The target is a cupin type-2 domain-containing protein from Desulfarculaceae.

Target sequence: MPELPLARRIEVVRLPFTSEFATEKRFADTRGEGHLILNGPTVRRAGLFTLEPGAGYRGGHLHHGKSEYIYIAAGRGQAEFFCPATGERLEMELKAGDRLFITPGVAHRFRAQETLTFVELCDRPYEAEDDQTVDFDRE

Starting nanobody, numbered sequentially along its chain: QVQLQESGGGLVQAGGSLRLSCAASGNTFGDYIMGWYRQAPGKEREFVAAIADEDEKLYADSVKGRFTISRDNAKNTVYLQMNSLKPEDTAVYYCASSLFRYWGQGTQVTVSS

All structures and binding outcomes here are predictions from modelled interfaces, not measurements.

## Trial 1: All three loops

Is G30S+D31G+L58I+S98Y predicted to bind more tightly or more loosely than the starting design? More tightly, and it becomes the current lead.

In CDR1, S30 adds a hydrogen bond to target E114, while G31 removes an acid that sat near that glutamate, plausibly easing repulsion. In CDR2, I58 keeps leucine's packing against target F17, T18 and F27. In CDR3, Y98 lies against target R31 and G32, where serine met E33. Hydrogen bonds from binder Y37 and L99 disappear, and no single change can be credited with the gain.

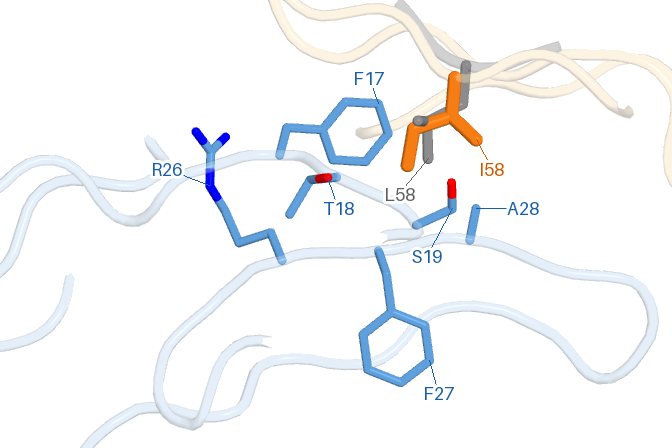
L58I near target F17, T18 and F27, with the old side chain gray, the new one orange and target residues blue. Each close-up shows one of several predicted models, with close polar atoms joined by dashes; the discussion ignores those that don't recur across predictions.

## Trial 2: Positions 32, 58, 97 and 99

Does Y32M+I58S+S97K+L99Y strengthen predicted binding? No, it gets far weaker, and the current lead stays.

No reliable pose emerges, so only the old contacts offer clues. Binder Y32 rested on target A74, I58 on the F17 patch and L99 on E33, which S97 only grazed. Serine at 58 probably gives up useful nonpolar surface, though any of the changes could contribute.

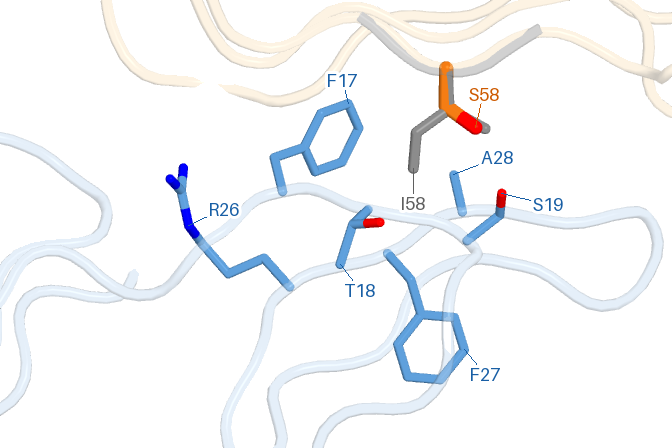
I58S laid onto the earlier design's pose, near target F17, T18 and F27.

## Trial 3: Position 98

Would Y98V be preferred over the current lead for engaging the target? Yes, it is predicted to bind better and is carried forward.

Valine keeps the contact with target G32 and gives up R31. Binder Y37 regains its hydrogen bond to the backbone of target D29, while L99 again bonds to E33 through its own backbone and now also touches H35. The smaller side chain seems to let its neighbors settle against the target.

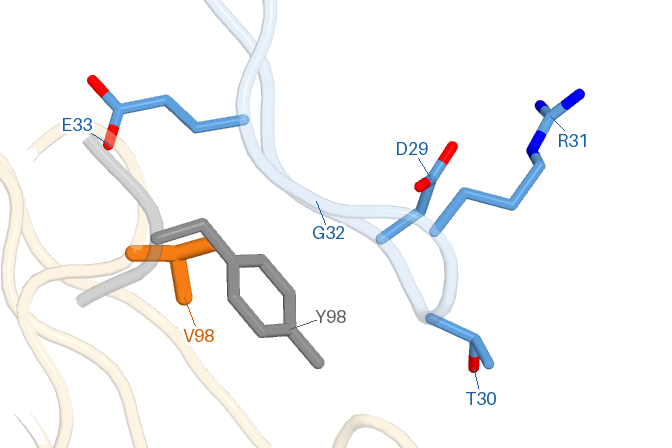
Y98V beside target R31, G32 and E33.

## Trial 4: Position 52

Is A52D expected to bind more tightly or more loosely than the current lead? More loosely, so alanine stays.

Like alanine, the CDR2 aspartate touches target F17, and it adds salt bridges to R14 and R26. However, binder E56 loses its bridge to R14, and D53 and E54 rearrange their pairings. Another acid in this already acidic loop may merely compete for partners, while paying to shed water beside an aromatic ring.

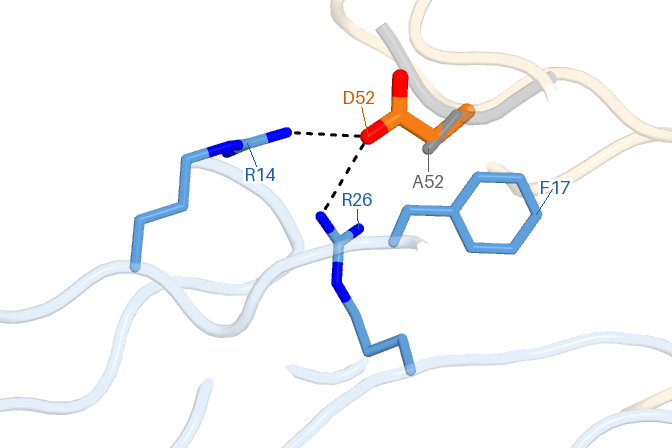
A52D among target R14, F17 and R26.

## Trial 5: Acids in CDR2

Does A52D+E54D+E56D strengthen modelled binding? No, it gets weaker, and the current lead is kept.

D52 again pairs with target R14 and R26, and D54 reaches R14 and K95, where glutamate had no lasting contact. The shorter D56 still touches F17 but loses its bridges to both arginines, and binder D53 loses K95. Moving salt bridges around the loop does not appear to rescue A52D.

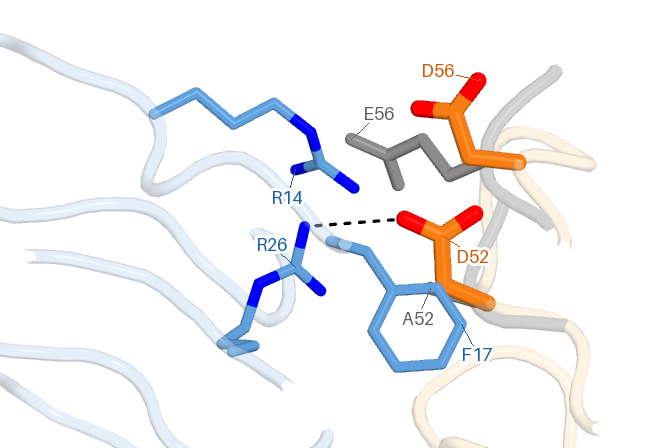
A52D and E56D with target R14, F17 and R26.

## Trial 6: Positions 30, 56, 58 and 100

Would S30G+E56D+I58E+F100Y be favored over the current lead? No, the lead is predicted to bind far better and stays.

The variant cannot be placed with confidence. Glycine lacks the hydroxyl that S30 offered target E114, E56D shortens an acid that reached R14 and R26, and F100Y adds a hydroxyl to a ring lying against target A74 and T117. I58E puts charge on the F17 and F27 patch, a plausible but unproven cause.

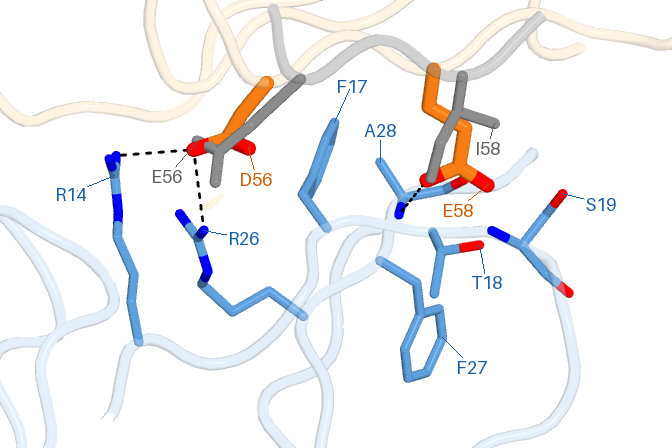
I58E and E56D near target R14, F17, R26 and F27.

## Trial 7: CDR1 and position 100

Should S30N+G31R+F100A bind more tightly or more loosely than the current lead? Far more loosely, by prediction, so it is set aside.

There is no trustworthy pose to inspect. In the lead, binder S30 bonds to target E114, and the G31 backbone bonds to both G75 and E114. Arginine may crowd that close approach, while alanine at 100 removes the ring that met target A74 and T117.

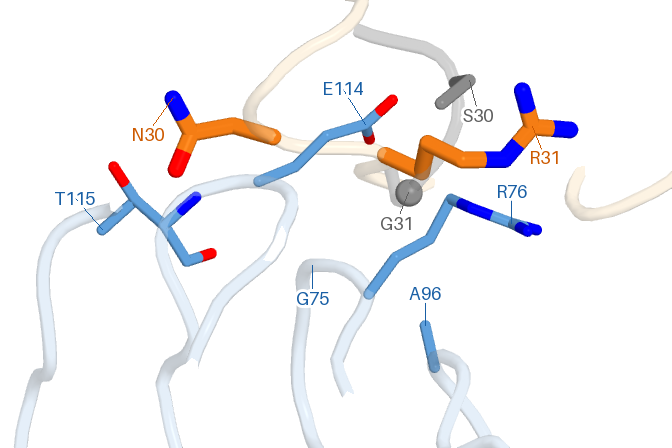
G31R and S30N near target G75, R76 and E114.

## Trial 8: Positions 57, 98 and 101

Does K57P+V98T+R101G strengthen predicted binding? Yes, and this variant becomes the current lead.

Threonine is shaped much like valine and keeps the packing on target G32, but adds hydrogen bonding to the backbone and side chain of E33. Position 57 only brushes F17 before and after, and 101 has no lasting contact either way. CDR2 also rearranges: binder D55 now touches F17 and pairs with R14 and R26, while A50 leaves F17 and D53 leaves R14. T98 offers the most direct explanation, but is not tested alone.

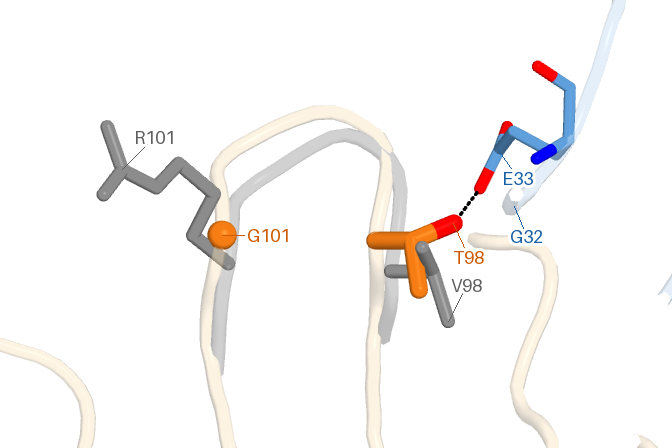
V98T and R101G, shown with target G32 and E33.

## Trial 9: Positions 33, 52, 58 and 98

Would I33Q+A52Y+I58T+T98K be preferred for engaging the target? No, the current lead is computed to bind far better and remains.

No dependable pose results. Binder I33, A52 and I58 all lay against target F17, and the changes make that surface more polar or bulkier. Lysine at 98 might seem suited to target E33, but it replaces a compact hydrogen-bonding residue with a long, flexible one. These effects cannot be separated.

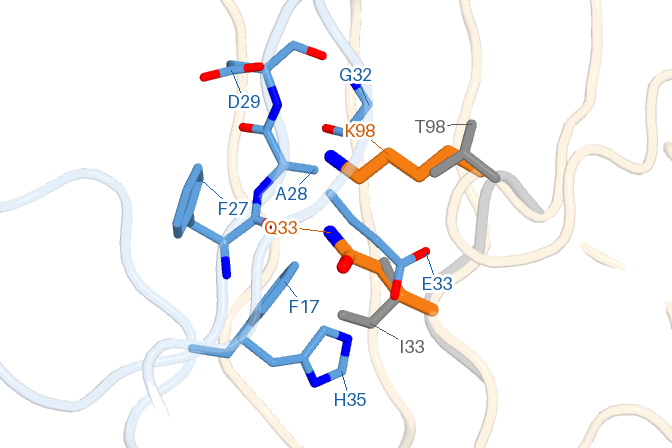
T98K and I33Q laid onto the earlier design's pose, near target F17, G32 and E33.

## Trial 10: Position 30

Is S30A predicted to bind more tightly or more loosely than the current lead? Neither; it binds about as well, and serine is retained.

In this lead, binder S30 no longer holds its earlier hydrogen bond and only skims target G75, R76 and E114. Alanine does likewise, so the hydroxyl appears dispensable.

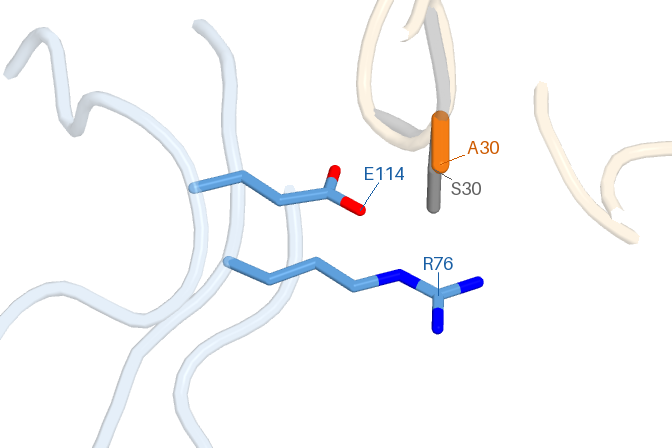
S30A near target R76 and E114.

## Trial 11: CDR2 and position 98

Does A52D+D55G+E56D+T98V strengthen computed binding? No, it gets weaker, leaving the current lead in place.

Glycine at 55 gives up the contacts with target R14, R26 and F17, and D52 takes over the salt bridges. Position 56 stays marginal, while valine at 98 cannot make threonine's hydrogen bonds to target E33. Contacts gained by binder G31, I33 and A50 apparently do not compensate.

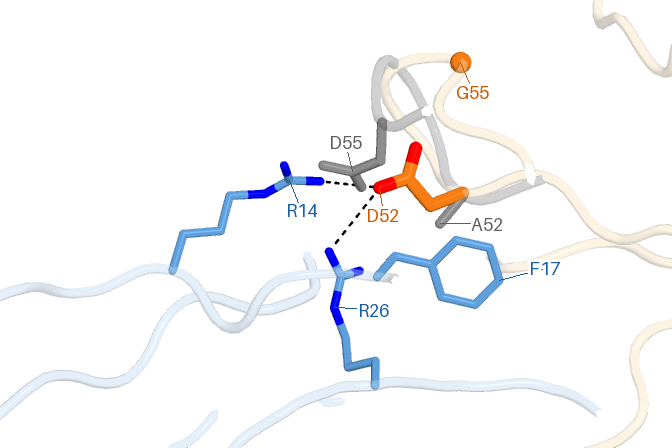
A52D and D55G with target R14, F17 and R26.

## Trial 12: Positions 52, 56, 57 and 98

Would A52N+E56N+P57A+T98V be chosen over the current lead? No, the lead is predicted to bind far better and is kept.

N52 still rests on target F17, and positions 56 and 57 still only graze it. V98 again forfeits the hydrogen bonds to target E33. Binder D55, though unchanged, loses R14, R26 and F17, while D53 picks up R14. Removing proline may relax the loop, but that is not tested separately.

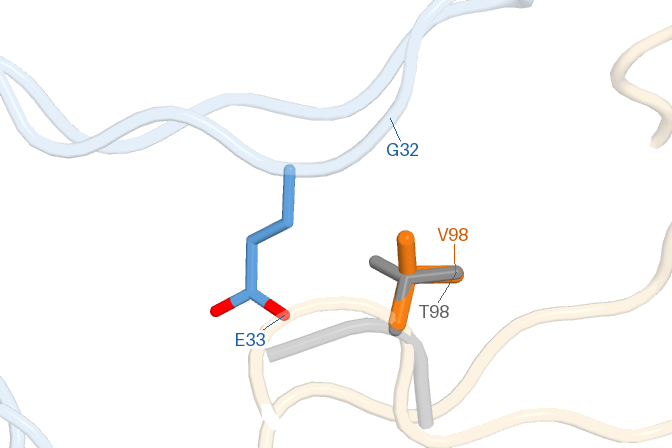
T98V beside target G32 and E33.

## Trial 13: Position 51

Is I51L expected to bind more tightly or more loosely than the current lead? More loosely, so isoleucine stays.

Both residues make only glancing contact with target F17, so the contacts do not explain the loss. Isoleucine's branching may help support CDR2 from within.

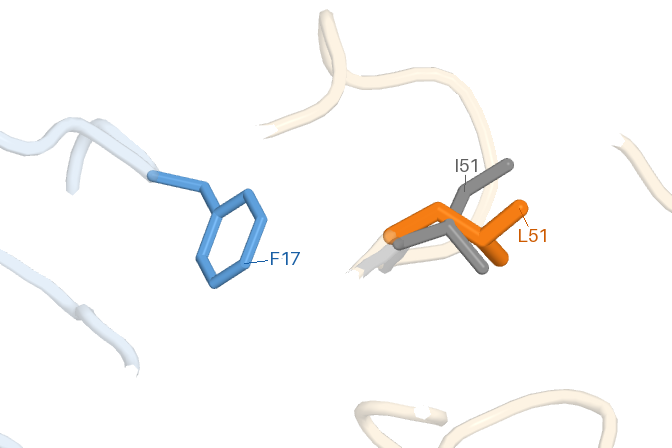
I51L near target F17.

## Trial 14: CDR1 and CDR3

Does S30T+Y32H+L99N+F100L strengthen modelled binding? No, it gets far weaker, and the current lead stands.

Binder position 30 remains peripheral. H32 only brushes target A74, where tyrosine packed; N99 keeps its contacts with E33 but loses A73; and L100 no longer holds against T117. Binder T98 also loses its bond to the E33 backbone. Together, these losses suggest that the target's small side chains need large, hydrophobic partners to cover them.

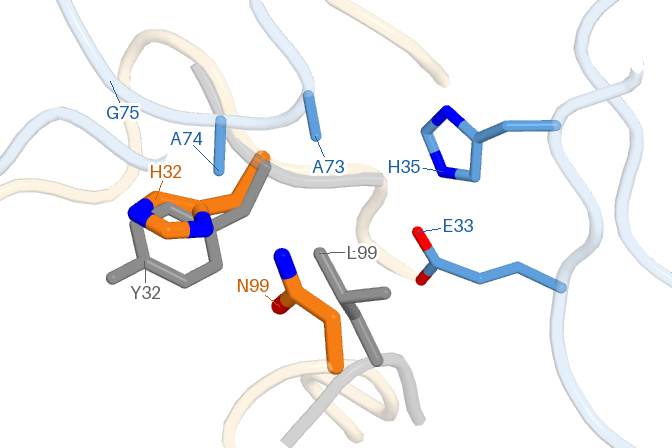
L99N and Y32H near target E33, A73 and A74.

## Trial 15: Position 31 and CDR2

Would G31W+I51P+D55E+P57D be preferred over the current lead? No, the lead is expected to bind far better and is retained.

The pose is too uncertain to read. Tryptophan may obstruct the backbone bond between binder G31 and target G75, and D55E lengthens the acid paired with R14 and R26. Positions 51 and 57 hardly met F17, but adding one proline and removing another could reshape CDR2.

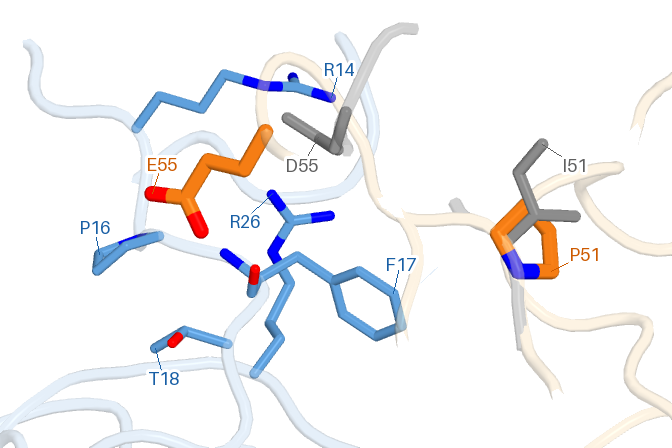
D55E and I51P laid onto the earlier design's pose, near target R14, F17 and R26.

## Trial 16: Position 56

Is E56M predicted to bind more tightly or more loosely than the current lead? Neither; it binds about as well, and glutamate stays.

With binder D55 now engaging the target's arginines, position 56 only skims F17 as either residue. Its charge seems unnecessary in this arrangement.

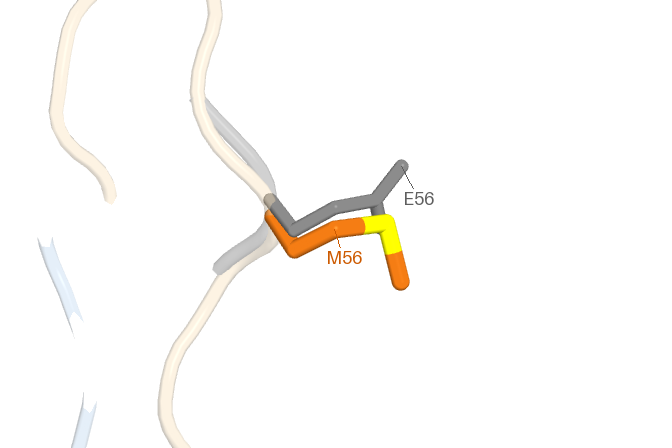
E56M, with no target residue close enough to be drawn.

## What the predictions favor

The best design comes from trial 8 and carries G30S+D31G+K57P+L58I+S98T+R101G. It is predicted to bind far better than the start, with moderate confidence in its modelled interface.

Final sequence: QVQLQESGGGLVQAGGSLRLSCAASGNTFSGYIMGWYRQAPGKEREFVAAIADEDEPIYADSVKGRFTISRDNAKNTVYLQMNSLKPEDTAVYYCASTLFGYWGQGTQVTVSS

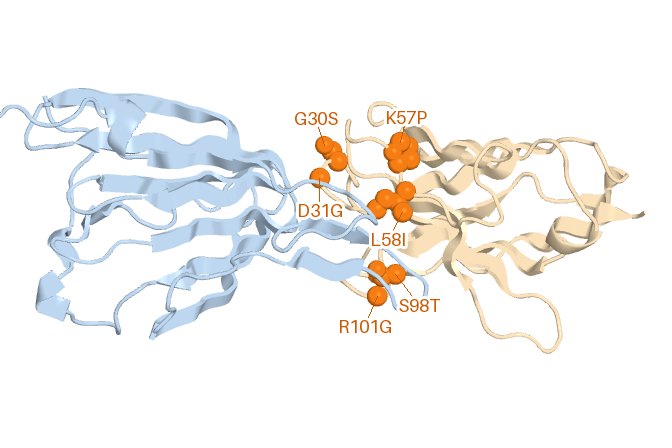
The final complex, with the target pale blue, the binder pale orange and side chains differing from the start as orange spheres.

The predictions favor nonpolar side chains around target F17, supplied by binder I33, a small A52 and I58, with an acid such as D55 reaching R14 and R26. Beside target G32 and E33, they favor a compact residue at binder 98: valine beats tyrosine, and the best design uses a hydrogen-bonding threonine.

Binder Y32, L99 and F100 provide hydrophobic bulk against target A74, A73 and T117, and G31 allows a backbone bond to G75, though the evidence for these comes from combined changes. Binder T28 bonds to target E114 and framework F47 lies along target A28 to T30, both untested. Positions 30 and 56 tolerate alanine and methionine, respectively.

The clearest changes to avoid are aspartate at binder 52, despite its salt bridges, and leucine at 51. More tentatively, the predictions disfavor bulk at 31, polar residues at 58 and smaller side chains at 32 and 100.